Editing a minibinder against an HTH luxR-type domain

The surface this binder covers is formed by a helix near the target's N-terminus, the C-terminal helix and the loops around them. The target is an HTH luxR-type domain-containing protein from Hyphomicrobiales, and the binder is a 92-residue miniprotein that meets it with its first and third helices.

Target sequence: MCALLTLNVLAPKPGPPAAILAKTFRLTPAEAKLACIIARGASPEIAARELKISREMARNQLKSVFAKTDTHRQSELVALLLQVV

Starting binder: SLMDIKKEVEEFKKILASLTERNEAHKKAGLPPNEPGYISEKEKEILKKRSRILIKEAEKLLKKEGNKKIRKEAKTLKKRAKTYIRYIDALN

Backbone model:
């Protein structure tokens, strides 16, 4: 389960499970991992370090996530992942 | 109208949130899935039909609406309804 649910401890209305979001938006496992890290408020640079990939690779994966979710900014993506339902 | 579409999307959001919560509770309990605890394929199709109607209503509004702000909201609601079709298929 993605950590998105724990970000809402003061407002007990957790976001959807990461597995459902990955299927909904057709994210690869790598893209879903990246999206989860970003949704916690991490920068793409921090996500790259956690995933042990280059900054360029993380940016390319994030670009793919933006395309698949039809979002254009990180803040838009985070809002979508936490509030789609 | 735009407001009618908004109200339907908000109702749909609540329905899907409730179904998601129930599904997760069954998984957390460690029990194998059974028919009464999960949404049936028939129920999924009914919900997807409702979402397709919302898409058509949003498209109809977009054909006649010139106001930029109202058009942006209608496009957002249309996108949300399309996402819900995929979300419904992802349940269970």
């Amino acid at each position: 389960m993605c950590a998105l649910l724990t970000l809402n401890v003061l407002a007990p209305k957790p976001g959807p499970p990461a597995a459902i979001l990955a299927k909904t938006f057709r994210l690869t496992p790598a893209e879903a991992k990246l999206a989860c890290i970003i949704a916690r408020g991490a920068s793409p640079e921090i996500a790259a370090r956690e995933l042990k990939i280059s900054r360029e690779m993380a940016r390319n994966q994030l670009k793919s996530v933006f395309a698949k979710t039809d979002t254009h900014r990180q803040s838009e993506l985070v809002a979508l992942l936490l509030q789609v339902v | 109208s735009l407001m009618d579409i908004k109200k339907e999307v908000e109702e749909f959001k609540k329905i899907l949130a409730s179904l998601t919560e129930r599904n997760e509770a069954h998984k957390k309990a460690g029990l194998p899935p059974n028919e009464p605890g999960y949404i049936s394929e028939k129920e999924k199709e009914i919900l997807k039909k409702r979402s397709r109607i919302l898409i058509k209503e949003a498209e109809k509004l977009l054909k006649k609406e010139g106001n930029k702000k109202i058009r942006k909201e209608a496009k957002t609601l249309k996108k949300r309804a399309k996402t819900y079709i995929r979300y419904i298929d992802a349940l269970n």

All structures and binding effects here are computed, and none has been measured. Each mutant is compared with the parent, the best design up to that point.

Mutant 1. Taken together, p.Lys79Arg/p.Ala90Leu are predicted to disfavor binding strongly. In the parent's third helix, Lys79 forms a salt bridge with target Asp70 and Ala90 rests against target Lys23. The mutant cannot be placed reliably on the target. Arginine keeps the charge, so the bulkier leucine is the likelier culprit, but the edits are not separated here.

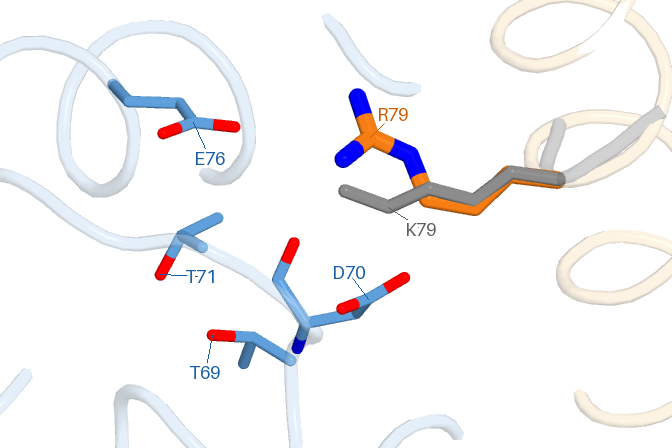
The p.Lys79Arg edit, overlaid on the parent's pose near target Asp70 and Glu76, with the old side chain gray, the new one orange and target residues blue. Here and below, any dashes link polar atoms that lie close in one sampled model; the discussion ignores those that don't recur across predictions.

Mutant 2. With p.Ala90Phe in place, the binder is expected to bind far worse. An aromatic ring replaces the methyl group that meets target Lys23, and no dependable complex emerges. The helix probably lies too close to the target here to admit a ring.

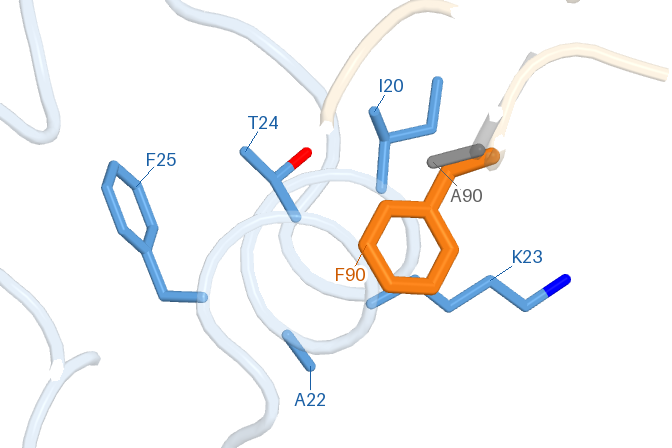
The p.Ala90Phe edit, overlaid on the parent's pose near target Ile20, Lys23 and Thr24.

Mutant 3. For p.Glu24Lys/p.Arg86Ile, the predicted call is much reduced binding. Binder Glu24, in the first helix, leans on target Pro17, while Arg86 lies against target Thr24 and Arg26. Removing a positive charge beside Arg26 sounds helpful, yet the binding mode becomes uncertain. Either the charge reversal or the short, branched isoleucine could be responsible.

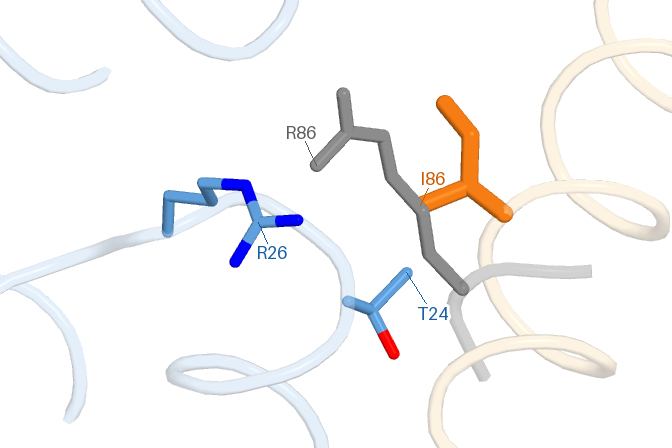
The p.Arg86Ile edit beside target Thr24 and Arg26.

Mutant 4. On its own, p.Thr83Val appears to favor binding in the model. Both side chains pack against target Phe25, but valine has a methyl where threonine has a hydroxyl, which presumably suits the nonpolar ring better without demanding more room. Binder Arg80 also gains contact with target Val84. This mutant becomes the parent.

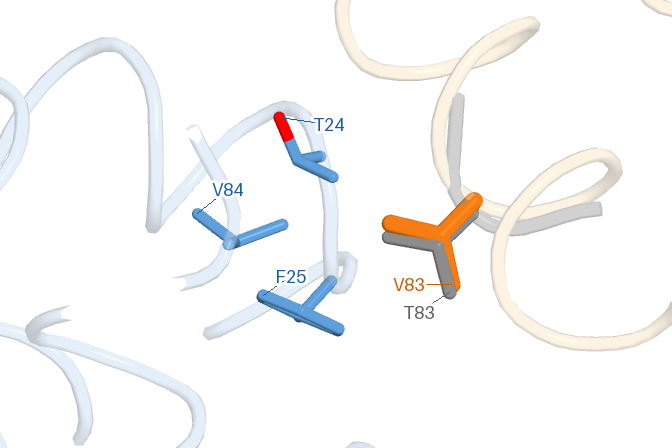
The p.Thr83Val edit beside target Thr24, Phe25 and Val84.

Mutant 5. Carrying p.Tyr84Phe, the binder is predicted to bind worse. Binder Tyr84 packs on target Val84 and hydrogen-bonds to its backbone, whereas phenylalanine, lacking the hydroxyl, only grazes it. Binder Arg80 leaves that valine too, and Lys13 loses its hydrogen bond to the backbone of target Gln83. The hydroxyl seems to help anchor this region.

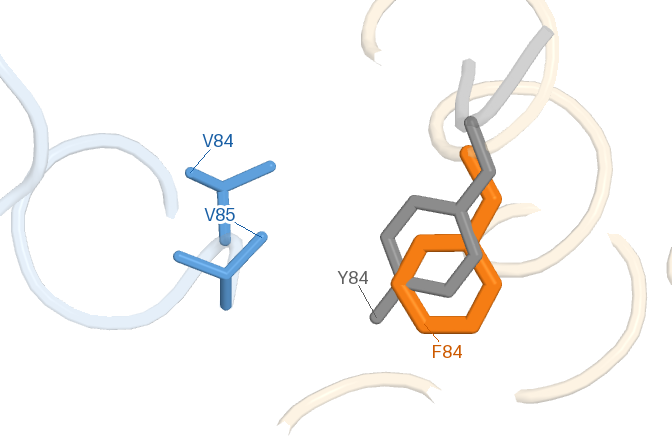
The p.Tyr84Phe edit beside target Val84 and Val85.

Mutant 6. The prediction for p.Ala81Ser is essentially unchanged binding. Although it lies in the third helix, neither alanine nor serine makes lasting contact with the target, so the added hydroxyl has no partner there. The parent stays.

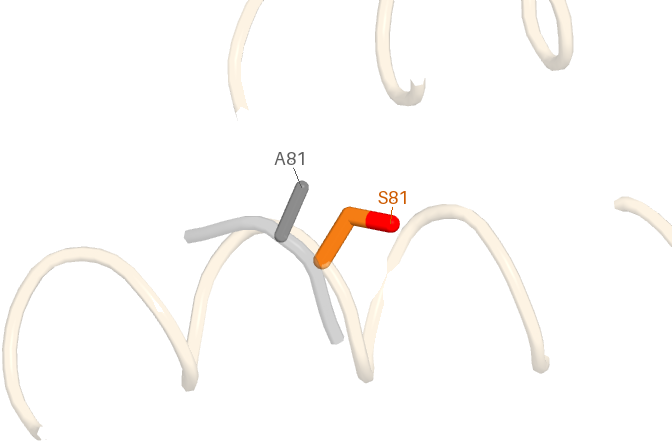
The p.Ala81Ser edit, with no target residue close enough to draw.

Mutant 7. By itself, p.Ala90Met is computed to disfavor binding heavily. In this parent Ala90 fits against target Ile20 and Lys23, and with methionine there is no trustworthy placement. Since a flexible chain fares as poorly as a rigid ring, size looks like the problem.

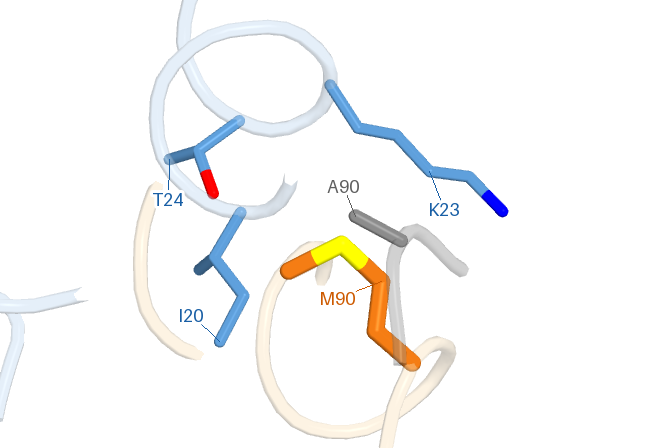
The p.Ala90Met edit beside target Ile20, Lys23 and Thr24.

Mutant 8. With p.Arg86Met, the modelled binder holds the target less well. Methionine removes the like-charge pairing with target Arg26 and reaches Phe25, but gives up arginine's packing on Thr24 and Arg26. The Lys13 hydrogen bond also goes, as do the contacts of binder Leu16 and Arg80 with target Val85 and Val84, respectively. Arginine's reach and polar tip may be worth more than the repulsion costs.

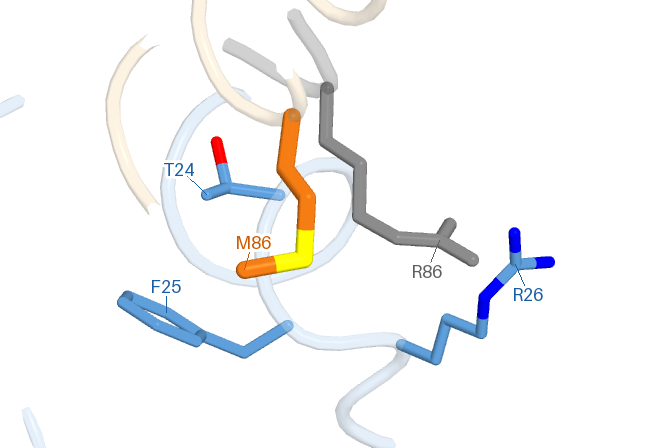
The p.Arg86Met edit beside target Thr24, Phe25 and Arg26.

Mutant 9. Turning to p.Tyr87Trp, the predicted call is sharply reduced binding. Binder Tyr87 sits among target Pro16, Ile20, Val84 and Val85, spanning both parts of the site. With tryptophan the model finds no convincing complex, perhaps because the larger indole does not fit this nonpolar niche.

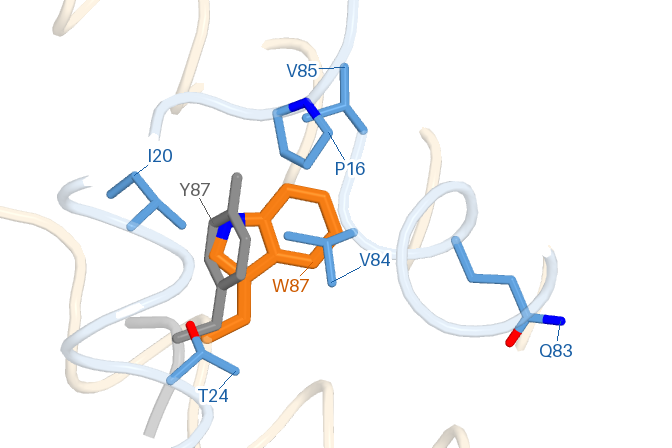
The p.Tyr87Trp edit among target Pro16, Ile20, Val84 and Val85.

Mutant 10. As a pair, p.Arg80Lys/p.Tyr87Phe appear to disfavor binding greatly in the calculation. The edits alter the side chain lying on target Val84 and strip the hydroxyl from the ring beside Pro16 and Ile20. Both are conservative, yet the placement becomes unreliable. The parent's contacts do not explain so large a loss, and neither edit can be singled out.

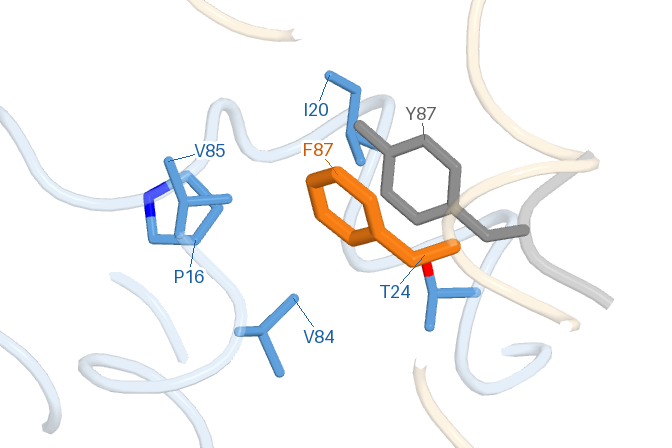
The p.Tyr87Phe edit among target Pro16, Ile20, Val84 and Val85.

Mutant 11. With p.Lys13Trp in the first helix, the binder is expected to bind far more weakly. Lys13 lies along target Val85 and hydrogen-bonds to the backbone of Gln83. The mutant has no well-defined pose, and a broad, rigid indole is probably a poor substitute for that slender chain and its amino group.

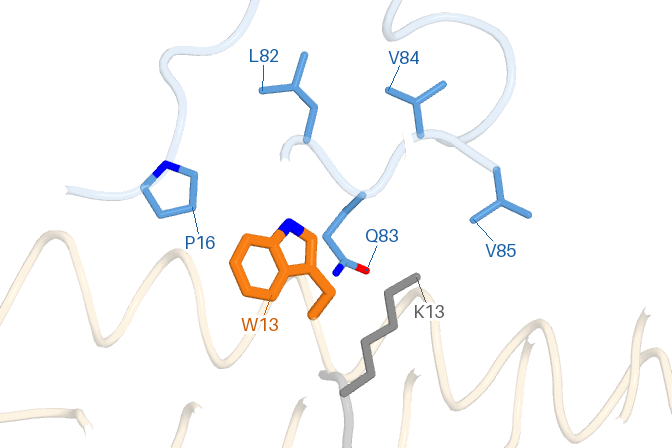
The p.Lys13Trp edit near target Gln83, Val84 and Val85.

Mutant 12. For p.Lys13Gln, the prediction is reduced binding. Glutamine swaps partners, packing on target Gln83 and hydrogen-bonding to the backbone of Val85. Binder Arg80 moves from target Val84 to Gln83, Leu16 loses Val85, and Tyr84 loses its hydrogen bond. Lysine's length or charge may help keep these neighbors in register.

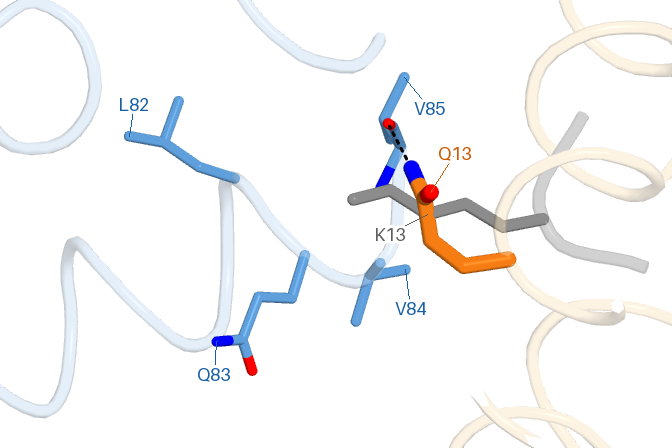
The p.Lys13Gln edit near target Gln83, Val84 and Val85.

Mutant 13. Taken together, p.Arg80Leu/p.Tyr84Trp are predicted to favor binding. Binder Leu80 covers target Gln83 as well as Val84. Trp84 retains the packing and backbone hydrogen bond with Val84, presumably donating through its indole NH, an option phenylalanine lacks. Binder Lys13 now packs on Gln83 instead of hydrogen-bonding to it, while Leu16 and Ala17 ease off target Val85. Better nonpolar cover may outweigh those losses, though the credit belongs to the pair. Both edits pass into the new parent.

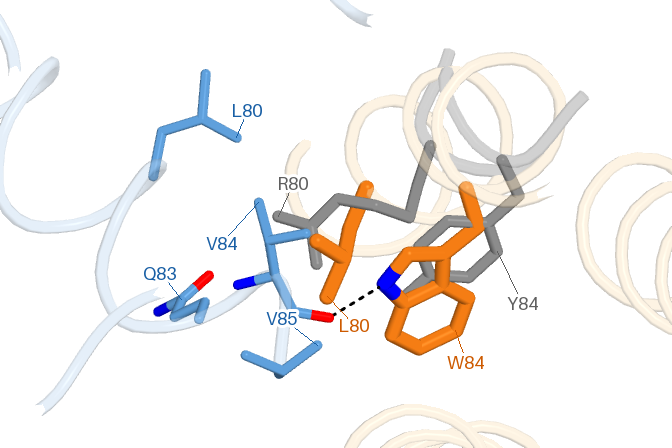
The p.Arg80Leu/p.Tyr84Trp edits beside target Leu80, Gln83, Val84 and Val85.

Mutant 14. With p.Arg86Tyr/p.Asn92Phe in place, the binder is predicted to bind far worse. Tyr86 adds target Lys23 to arginine's contact with Thr24, while the terminal Phe92 loses asparagine's light touch on Lys23. The binder shifts. Its Val83 reaches target Thr24, and Lys79 trades a salt bridge with target Glu76 for contacts with Leu80 and the Thr69 backbone. Binder Thr20 and Glu24 both leave target Pro17. The new contacts apparently cannot repay these losses, whichever edit drives the movement.

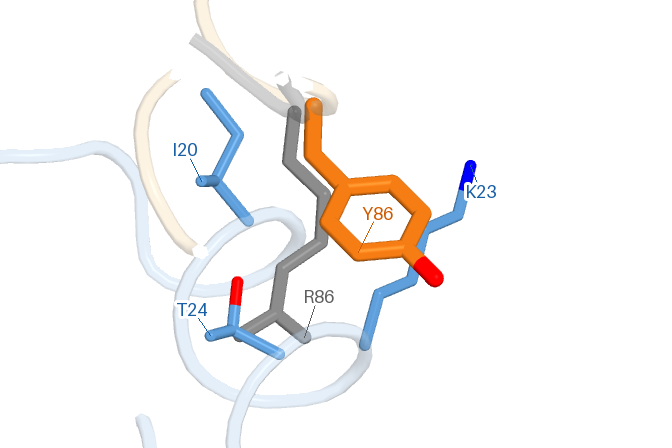
The p.Arg86Tyr edit near target Ile20, Lys23 and Thr24, with the parent overlaid on the new pose.

Mutant 15. The predicted call on p.Leu47Ala is weaker binding. This position in the second helix has no sustained target contact with either residue, yet binder Lys13 loses its packing on target Gln83. The smaller side chain might loosen the binder's own fold, but the contacts do not establish a cause.

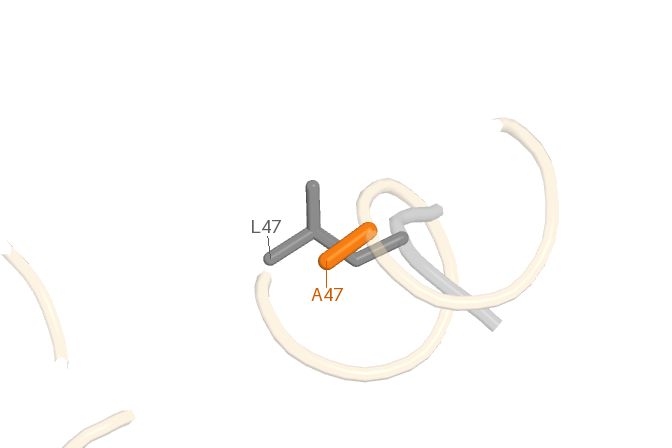
The p.Leu47Ala edit, with no target residue close enough to draw.

Mutant 16. Taken alone, p.Leu16Val appears to favor binding in the model. Leucine and valine at this first-helix position both merely brush target Val84 and Val85, so the contacts leave the gain unexplained. A shorter side chain may settle better beside the enlarged Trp84. The edit is carried forward.

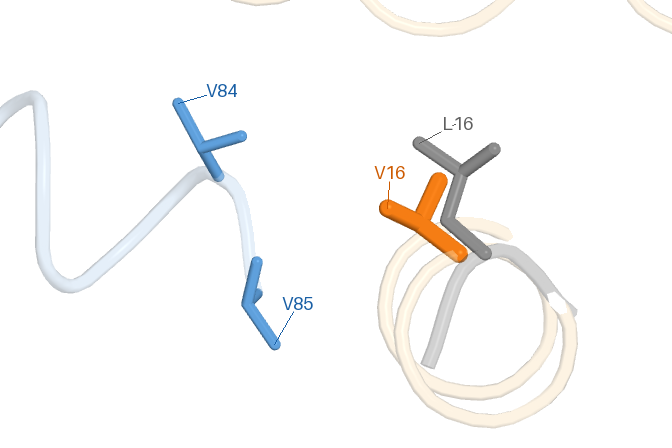
The p.Leu16Val edit near target Val84 and Val85.

Mutant 17. With p.Asn23Arg, the binder is expected to bind much less well. Binder Asn23, in the first helix, only skims target Ile20, but with arginine no reliable complex is found. A long, charged side chain may be awkward beside that nonpolar residue.

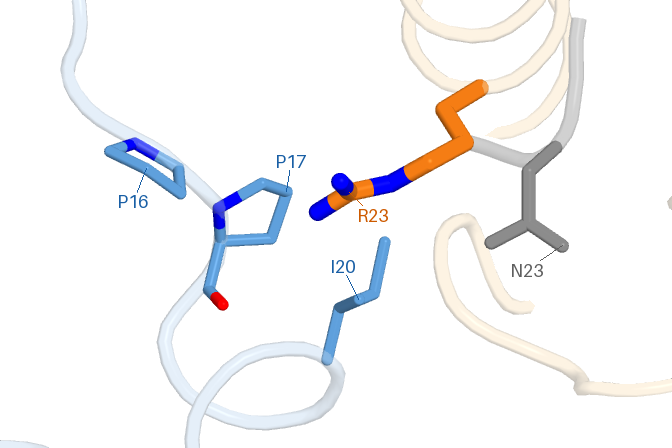
The p.Asn23Arg edit, overlaid on the parent's pose near target Pro16, Pro17 and Ile20.

Mutant 18. For p.Asn23Asp, the prediction is greatly reduced binding. Aspartate is about the size of asparagine, yet the position on the target again becomes uncertain. Bulk cannot explain both results. Either charge may be unwelcome near target Ile20, or the amide may support the binder's own structure.

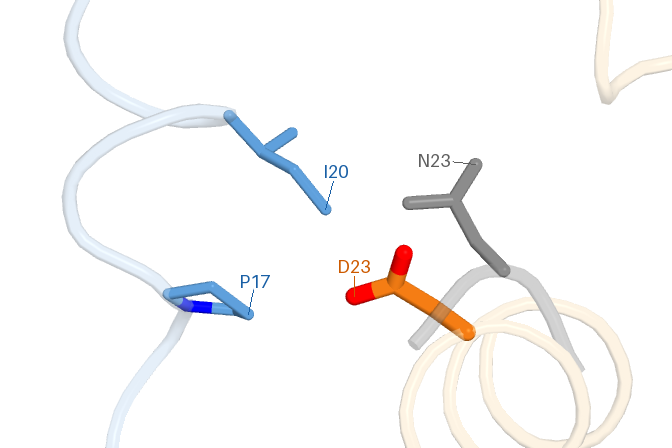
The p.Asn23Asp edit, overlaid on the parent's pose near target Pro17 and Ile20.

Mutant 19. On its own, p.Asn67Asp is computed to be about binding-neutral. This binder loop makes no persistent contact with the target before or after, which probably explains why the same substitution matters so little here. The parent is retained.

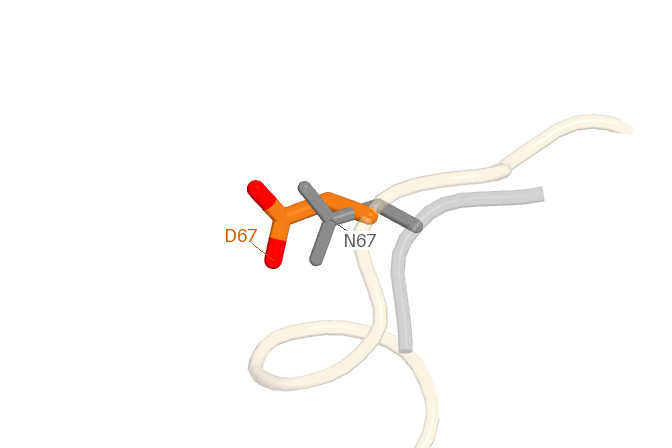
The p.Asn67Asp edit, with no target residue close enough to draw.

The best design is mutant 16, which carries p.Leu16Val/p.Arg80Leu/p.Thr83Val/p.Tyr84Trp. It is predicted to bind far better than the starting binder, and its interface is modelled with confidence.

Final binder: SLMDIKKEVEEFKKIVASLTERNEAHKKAGLPPNEPGYISEKEKEILKKRSRILIKEAEKLLKKEGNKKIRKEAKTLKKLAKVWIRYIDALN

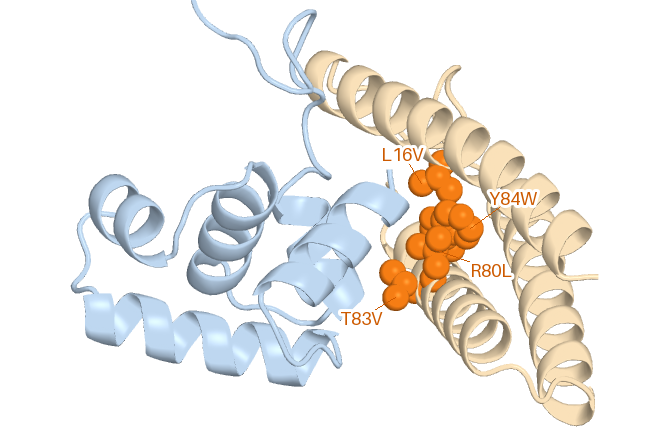
The final complex, with the target pale blue, the binder pale orange and the side chains that differ from the start as orange spheres.

Against this target, the predictions favor a closely fitted, largely nonpolar face on the binder's third helix. That means valine at 83 against target Phe25, leucine at 80 over Gln83 and Val84, and an aromatic at 84 that can hydrogen-bond to the Val84 backbone. The preferred tryptophan at 84 is tested only together with the leucine. Position 87 does best as tyrosine, between target Ile20 and Val84, and position 90 as a small alanine against Lys23.

Around that face, the predictions favor keeping the polar residues. Binder Lys79 meets target Asp70 and pairs with Glu76, while Arg86 hydrogen-bonds to the Thr24 backbone despite the nearby Arg26. In the first helix, Lys13 lies on target Gln83, Thr20 and Glu24 cover Pro17, and valine is preferred to leucine at 16. The changes to avoid are bulk at binder position 90, tryptophan at 13 or 87, either charge at 23, a ring without a donor at 84, a nonpolar replacement for Arg86, and trimming Leu47, even though it lies outside the interface.